A tryptophan on one strand of Shufflon protein B, from Salmonella enterica, is the landmark of the site explored here, followed in the chain by an arginine and a phenylalanine in a loop. The binder is an antibody Fv, and each chain is numbered sequentially as shown. Every structure and binding effect described here is computed, and none is measured.

Target sequence: MCQSGIWQNVGAGNIQVVSVTAEAWRFPSTTAWCPAGKKVTGGGANCFTPGGSIWLVHSTPAGDNGWVATCDTTQNQYATIIVHALCL

Starting binder: VH: DVQLQESGPSLVKPSQTLSLTCSVTGDFVAYKYWSWIRKFPGNRLEYMGYVKFNGDTVYNPSLKSRISITRDTSKNQYYLDLNSVTTEDTATYYCANVNLEYWGQGTLVTVSA VL: DIVLTQSPATLSVTPGNSVSLSCRASQSIGRALHWYQQKSHESPRLLIKAVSILDSGIPSRFSGSGSGTDFTLSINSVETEDFGMYFCQQADPDLTTFGGGTKLEIK

Computed backbone of the complex, before any changes:
Amino acid sequence: MCQSGIWQNVGAGNIQVVSVTAEAWRFPSTTAWCPAGKKVTGGGANCFTPGGSIWLVHSTPAGDNGWVATCDTTQNQYATIIVHALCL
Amino acid sequence: DVQLQESGPSLVKPSQTLSLTCSVTGDFVAYKYWSWIRKFPGNRLEYMGYVKFNGDTVYNPSLKSRISITRDTSKNQYYLDLNSVTTEDTATYYCANVNLEYWGQGTLVTVSA
Amino acid sequence: DIVLTQSPATLSVTPGNSVSLSCRASQSIGRALHWYQQKSHESPRLLIKAVSILDSGIPSRFSGSGSGTDFTLSINSVETEDFGMYFCQQADPDLTTFGGGTKLEIK
């Protein structure tokens, strides 16, 4: 919110970060859910496999209270995803 | 806990289209990859294909001209259509996640005149 | 086209004895092999992932070994609940194939 050329801090609540890790064959995917009463305001994910050939193919809000992501690798092996939801 | 449930007809006539529904609870069809598998009389399993979160599909080459896997993410369901069936398509059909960790209970479909 | 050949087709065993089930691939698949159990009137159940990793909740009497083309599922001290079908799977979602299965039955 801007008033008379001076920016005011609006909504200085405490952001809670929820992180969820999942491992799966080739296509790890999971959702980080915000606690009851909070809404998702952002998110992200990290994809890992030992060979390093892995892609984040999907990262988006899950409704209004979570963050979902998916990694994809062409290698037949386990891969790991870490999903972060920023909740307010 | 994730649950999958197959539904559809138990009897289909030759040359018709076999159509099945998988209803998913405890997870989201829109966010994951989902598959169909069948088990023939005599205990042979065949992986039929899967659908990705964006609707793209990967099919078993032996079925590619006859199979369609689709989704309705608003109903949290995904579907199998198998065209031009013969008695050789008689099998128990399963839905599952792409890595075959969670399976439906299976539905027997008999193709008979 | 990778063919998985399971042997024997049927294995009769007295509870308490140990058994080994074979799965052979026509080409090397590295460690991309899963094992499933299917009991009568049930859906298949994932037992072992990537040759040797037990799925959650699977008893430690199950184990897997092998690589490349030759794979083995072992059951140490078979229990009555273990009877049923066992399948190996080439764990490649784009080209998944299954073995023909081994029926484990009471002797």

In the starting model, target W25 lies against light-chain A32, H34, A50 and A91 and heavy-chain N99. Target R26 forms salt bridges with light-chain D92 and D94, while target F27 meets heavy-chain Y33 and V98 and light-chain P93. Heavy-chain F28, Y31, K32 and F53 cover nearby strands. Each variant is compared with the parent sequence, meaning the best design up to that point.

Does the variant with Y to S at heavy-chain position 31 hold the target more tightly?

Result: Seemingly not; its predicted grip loosens. In CDR-H1, Y31 rests against target H58, A62 and V68, with a backbone hydrogen bond to S29. Serine keeps only the V68 contact, probably being too short to span this patch. The parent sequence stays.

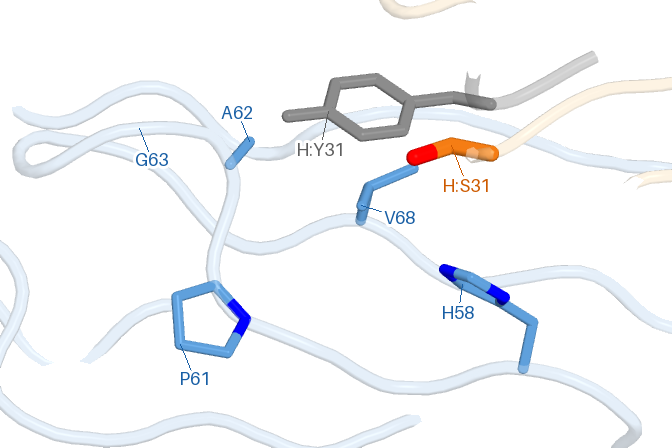
Y to S at heavy-chain position 31 near target H58, A62 and V68, with the old side chain gray, the new one orange and target residues blue. These views use one predicted model apiece and draw its polar contacts as dashes; a bond that most other predictions lack is treated as absent in the text.

Is R to N at light-chain position 31 likely to make the binder stickier?

Result: No, predicted binding is about the same. This CDR-L1 arginine only grazes target W25, and asparagine just brushes W25 and N76. The position seems too peripheral for the lost charge to matter, and R31 is kept.

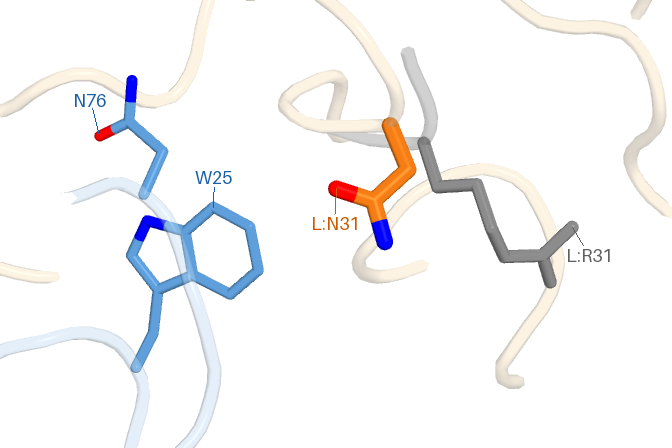
R to N at light-chain position 31, with target W25 and N76.

What is the verdict on F to L at heavy-chain position 28 with Y to M at heavy-chain position 33?

Result: Detrimental, by prediction. In CDR-H1, leucine meets target A62 where phenylalanine met W33, and methionine takes over the tyrosine's contact with F27. Heavy-chain N99 also leaves target W25 to hydrogen-bond with the F27 backbone. That rearrangement may be costly, but neither mutation can be blamed alone, and both are dropped.

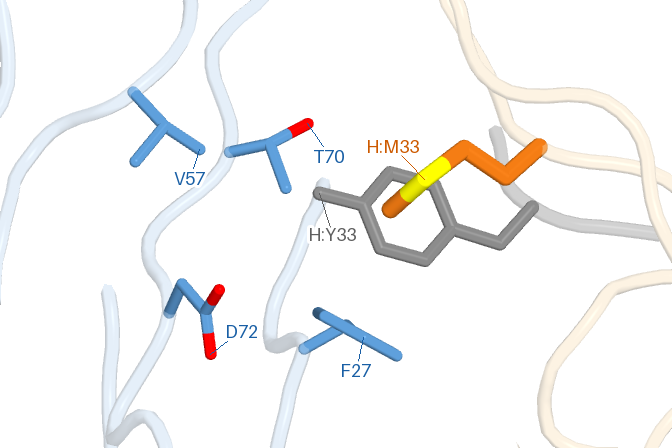
Y to M at heavy-chain position 33, with target F27, V57, T70 and D72.

Does the grip tighten with K to T at heavy-chain position 32 and D to S at light-chain position 92?

Result: Seemingly not; the prediction is far worse, with no reliable bound arrangement. In the parent sequence, K32 lies against target S29, while D92 in CDR-L3 pairs with R26 and hydrogen-bonds to N76. Shorter, uncharged side chains may fail to sustain these interactions, though their separate effects are unknown. Neither is kept.

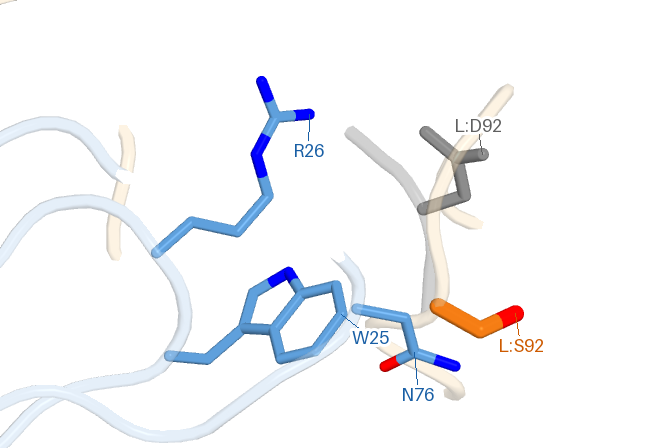
D to S at light-chain position 92, with target W25, R26 and N76.

Are F to L at heavy-chain position 28 and D to Y at light-chain position 92 likely to add stickiness?

Result: No, the variant is predicted to be less sticky. Leucine keeps the contact with target W33 and adds A62. Tyrosine stays beside target N76 but gives up the aspartate's hydrogen bond there and its salt bridge to R26, and heavy-chain N99 again moves off W25. These losses plausibly contribute, and the pair is set aside.

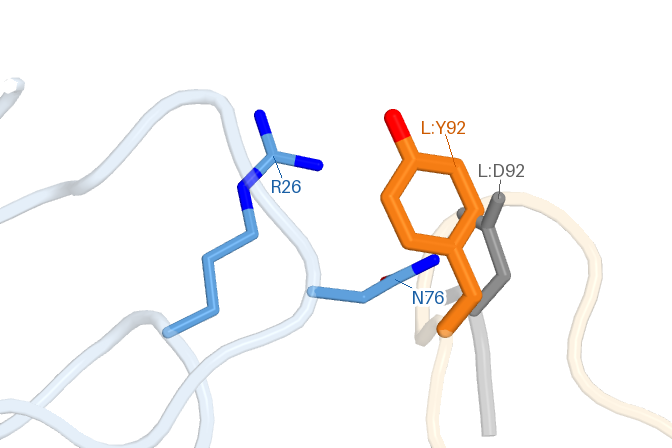
D to Y at light-chain position 92, with target R26 and N76.

What is the verdict on K to Y at heavy-chain position 52 with N to F at heavy-chain position 99?

Result: Strongly detrimental in the model, which finds no convincing complex. K52 in CDR-H2 has no consistent target contact, but N99 in CDR-H3 touches target W25 and hydrogen-bonds to its backbone. A phenylalanine side chain cannot make that bond and may crowd the site, although the tyrosine could also be responsible. The parent sequence stands.

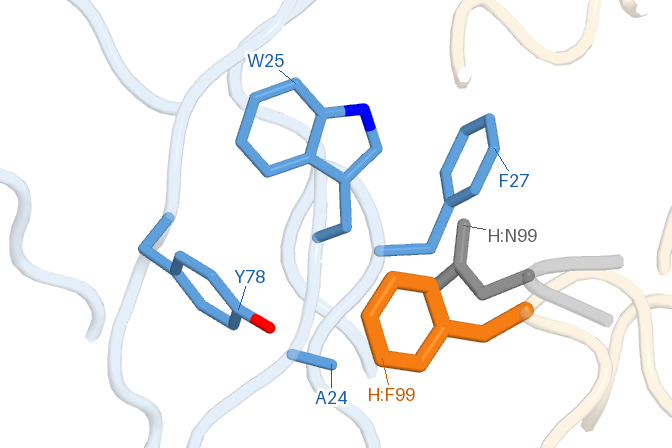
N to F at heavy-chain position 99, with target A24, W25, F27 and Y78.

Does the variant with P to A at light-chain position 93 hold on more firmly?

Result: Seemingly not; its modelled hold weakens. P93 in CDR-L3 nestles against target R26 and F27, whereas alanine only skims N76, and heavy-chain N99 slips from W25 to F27. Proline probably supplies both a nonpolar surface and a constraint on loop shape, and it is retained.

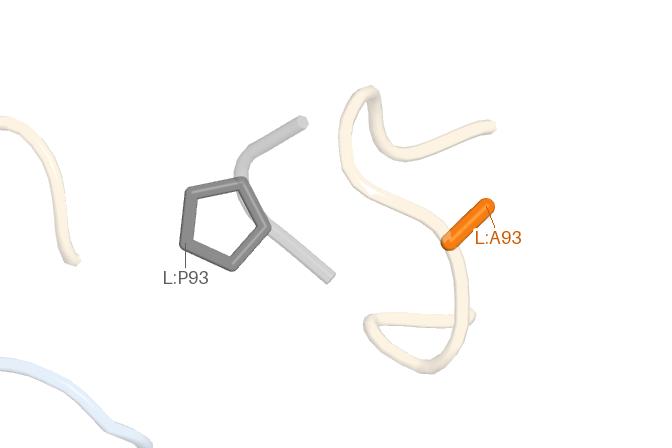
P to A at light-chain position 93, with the old binder laid onto the new pose and no target residue close enough to draw.

Is H to L at light-chain position 34 likely to make the binder stickier?

Result: Yes, it is predicted to be stickier. The CDR-L1 histidine lies against target W25, while leucine makes only a glancing contact with Y78. Other contacts shift both ways: heavy-chain K32 gains target T30 and heavy-chain Y33 gains D72, but heavy-chain N99 no longer presses against W25. A nonpolar residue may suit this aromatic neighborhood, though the contacts give no clear explanation. This variant becomes the parent sequence.

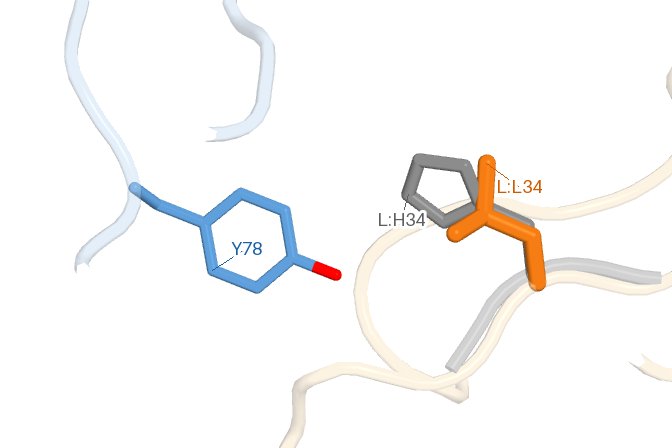
H to L at light-chain position 34, with target Y78 and the old binder laid onto the new pose.

What is the verdict on F to G at heavy-chain position 28 with V to Y at heavy-chain position 98?

Result: Strongly detrimental by prediction, leaving no trustworthy binding mode. In the current parent sequence, F28 touches target A62 and V98 in CDR-H3 touches F27. Glycine removes a side chain and makes CDR-H1 more flexible, while tyrosine may be too large beside F27. Either could be the cause, and both are discarded.

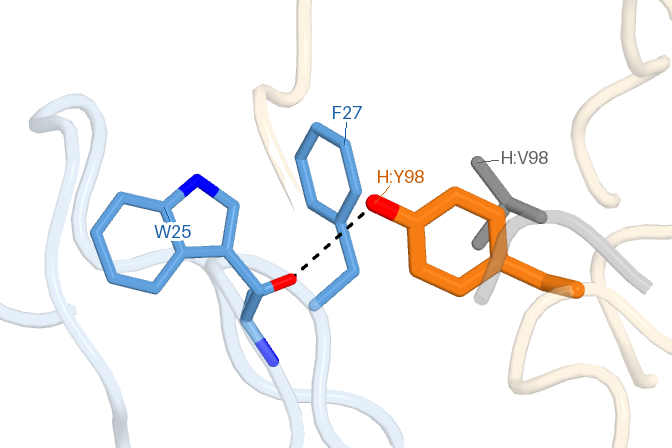
V to Y at heavy-chain position 98, with target W25 and F27.

Does the hold improve with A to S at light-chain position 32 and P to I at light-chain position 93?

Result: Seemingly not; it is predicted to be far poorer, and the placement on the target becomes uncertain. A32 in CDR-L1 sits against target W25, and P93 against F27. Serine brings a polar group to the tryptophan, and isoleucine replaces a rigid ring with a branched chain. The effects cannot be separated, and neither mutation carries forward.

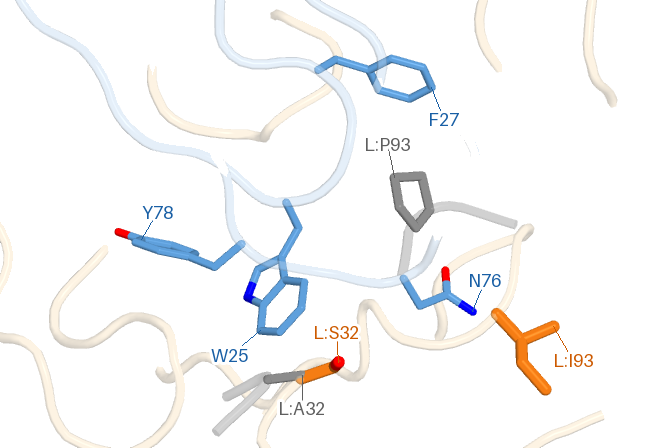
A to S at light-chain position 32 and P to I at light-chain position 93, with target W25, F27, N76 and Y78.

Are A to M at light-chain position 50 and D to E at light-chain position 94 likely to increase stickiness?

Result: No, computed binding is weaker. Methionine in CDR-L2 preserves the alanine's contact and backbone hydrogen bond with target Y78. Glutamate in CDR-L3 keeps the negative charge yet loses the salt bridge to target R26, suggesting that reach matters as well as charge. A bridge between heavy-chain K52 and target D72 also disappears, so the cause is not isolated. The parent sequence is unchanged.

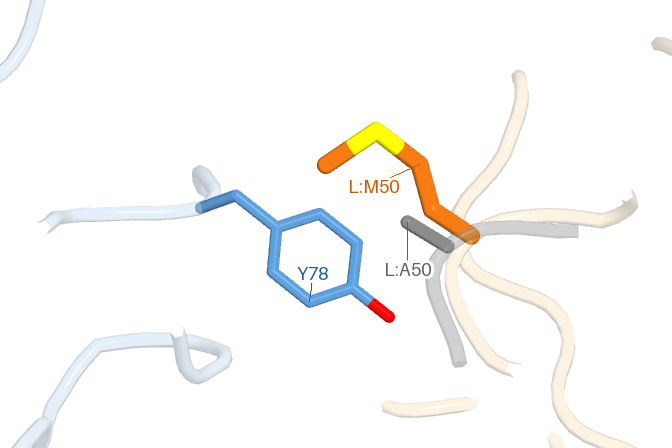
A to M at light-chain position 50, with target Y78.

What is the verdict on K to R at heavy-chain position 32 with L to M at light-chain position 34?

Result: Beneficial, by prediction. Arginine keeps the lysine's contacts with target S29 and T30 and adds hydrogen bonds to S29 and T31, a good use of its broad guanidinium group on a hydroxyl-rich strand. Flexible methionine reaches target W25, where leucine only brushed Y78, and heavy-chain N99 settles back against W25. Either mutation could help, and both enter the parent sequence.

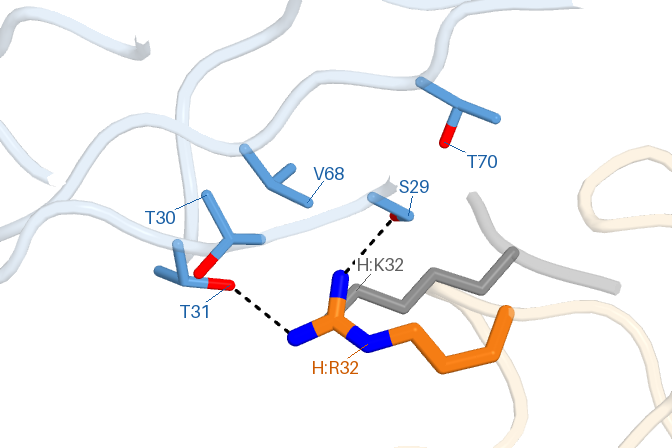
K to R at heavy-chain position 32, with target S29, T30, T31, V68 and T70.

Does the variant with Y to I at heavy-chain position 33 and F to W at heavy-chain position 53 grip more tightly?

Result: Seemingly yes, according to the model. Isoleucine maintains the contact with target F27, so that contact needs no aromatic ring. In CDR-H2, tryptophan covers target V57 and H58 as phenylalanine did and extends to T70, while light-chain P93 gains W25. Broader coverage may help, but the credit belongs to the pair, which joins the parent sequence.

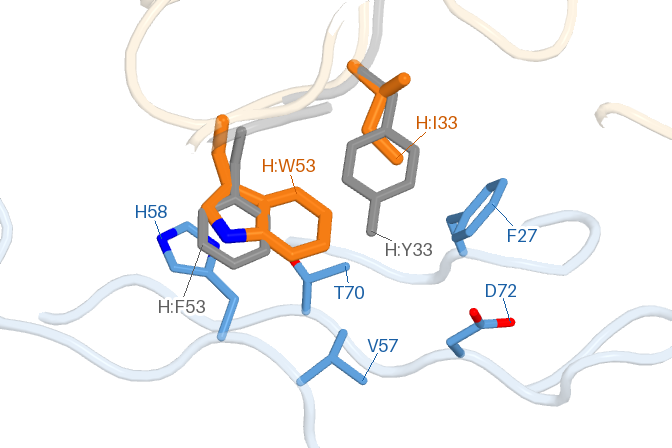
F to W at heavy-chain position 53 and Y to I at heavy-chain position 33, with target F27, V57, H58, T70 and D72.

Are R to G at heavy-chain position 32 and W to F at heavy-chain position 53 likely to make the binder stickier?

Result: No, it is predicted to be far less sticky. Glycine loses the arginine's hydrogen bonds to target S29 and T31 and its contact with T30. Phenylalanine still reaches target V57, H58 and T70, so touching T70 does not require tryptophan. Suspicion falls on position 32, and both mutations are rejected.

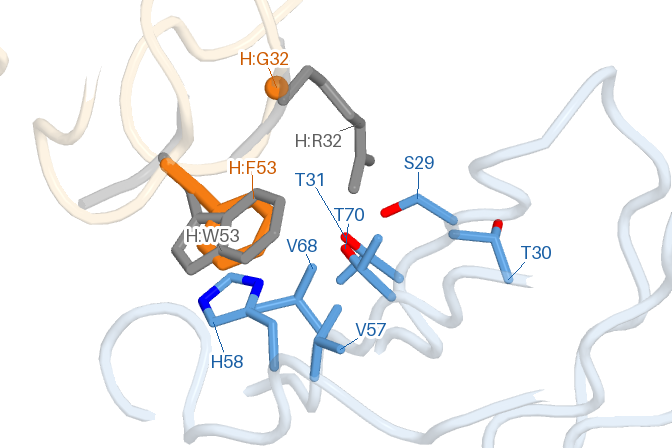
W to F at heavy-chain position 53 and R to G at heavy-chain position 32, with target S29, T30, T31, V57, H58, V68 and T70.

What is the verdict on Y to G at heavy-chain position 31?

Result: Detrimental in the prediction. Y31 now lies against target W33, A62 and V68 and hydrogen-bonds to the G63 backbone. Glycine manages only faint contacts with S29, H58, V68 and T70. As with serine, a small residue seems unable to fill the space, so tyrosine stays.

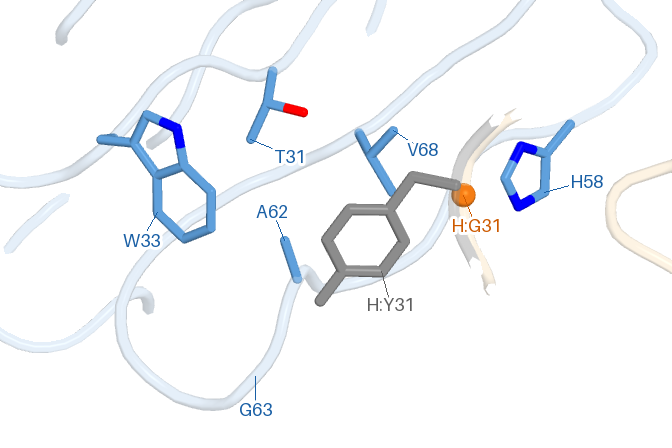
Y to G at heavy-chain position 31, with target T31, W33, H58, A62, G63 and V68.

Does F to L at heavy-chain position 28, on its own, tighten the hold?

Result: Seemingly not; the predicted grip stays similar. Phenylalanine touches target W33 and leucine finds no lasting partner, so this contact appears dispensable. That hints that the accompanying mutations caused the earlier setbacks involving L28, although the parent sequence was different then. F28 remains.

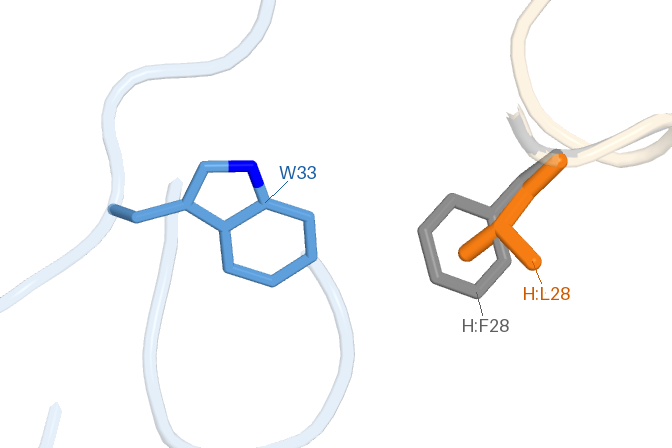
F to L at heavy-chain position 28, with target W33.

Is R to G at heavy-chain position 32, by itself, likely to add stickiness?

Result: No, predicted binding is far weaker. The hydrogen bonds to target S29 and T31 and the contact with T30 vanish again, this time with heavy-chain W53 in place. Glycine alone is enough for a large loss, probably through these missing interactions and perhaps a looser loop. Arginine is kept.

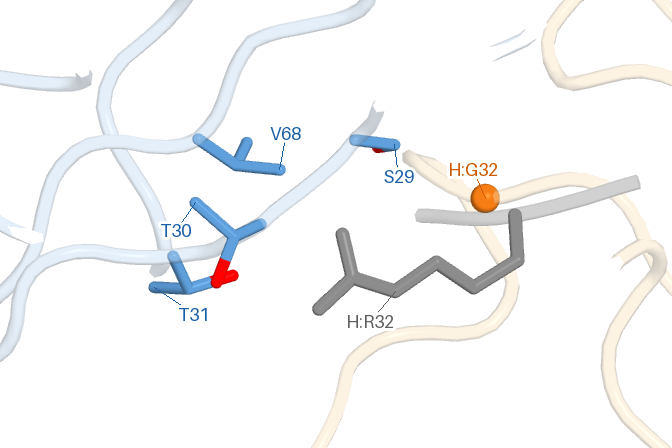
R to G at heavy-chain position 32, with target S29, T30, T31 and V68.

What is the verdict on D to S at light-chain position 94?

Result: Detrimental, as computed. Aspartate forms a salt bridge with target R26, which neutral serine hardly reaches, and neighboring light-chain P93 loses its contact with W25. Together with the glutamate variant, this suggests that both the charge and the length of aspartate suit R26. D94 stays.

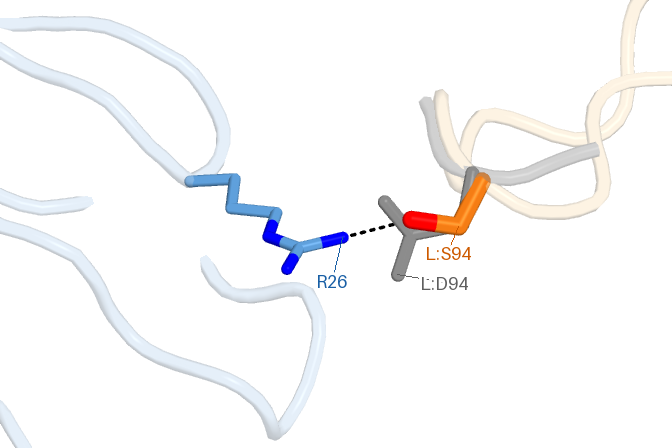
D to S at light-chain position 94, with target R26.

The best design overall carries heavy-chain R32, I33 and W53 and light-chain M34. It is predicted to bind far better than the starting design, with a confidently modelled interface.

Final binder: VH: DVQLQESGPSLVKPSQTLSLTCSVTGDFVAYRIWSWIRKFPGNRLEYMGYVKWNGDTVYNPSLKSRISITRDTSKNQYYLDLNSVTTEDTATYYCANVNLEYWGQGTLVTVSA VL: DIVLTQSPATLSVTPGNSVSLSCRASQSIGRALMWYQQKSHESPRLLIKAVSILDSGIPSRFSGSGSGTDFTLSINSVETEDFGMYFCQQADPDLTTFGGGTKLEIK

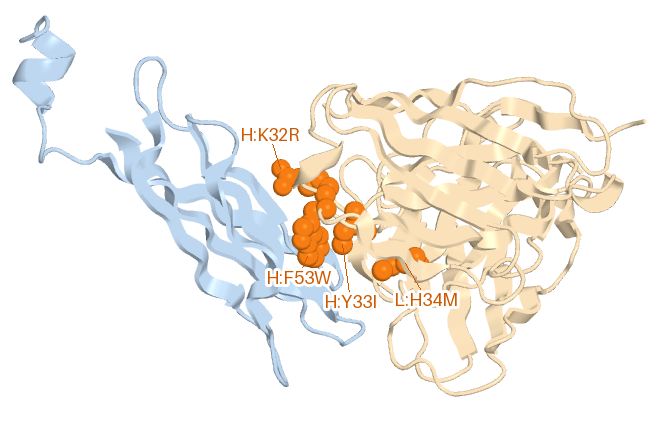
The whole final complex, with the target pale blue, the binder pale orange and the side chains that differ from the start shown as orange spheres.

What, then, does this target want from a binder? The predictions favor surrounding target W25 with small or flexible nonpolar residues, light-chain A32, M34, A50 and A91, while heavy-chain N99 hydrogen-bonds to its backbone. They favor aspartate at light-chain position 94 for target R26, proline at light-chain position 93 against R26 and F27, and compact hydrophobic residues at heavy-chain positions 33 and 98 beside F27. Along the neighboring strands, they favor a long hydrogen-bond donor, heavy-chain R32, for target S29 and T31, flanked by large aromatics: heavy-chain Y31 over W33, A62 and V68, and heavy-chain W53 over V57, H58 and T70.

The clearest changes to avoid are shrinking heavy-chain Y31 or R32, replacing light-chain P93 and removing the charge of light-chain D94. Bulky aromatics at heavy-chain positions 98 and 99 and replacements for light-chain D92 also look unfavorable, though they appear only in paired mutations. Light-chain position 31 and heavy-chain position 28 seem more forgiving, accepting asparagine and leucine respectively with little predicted change.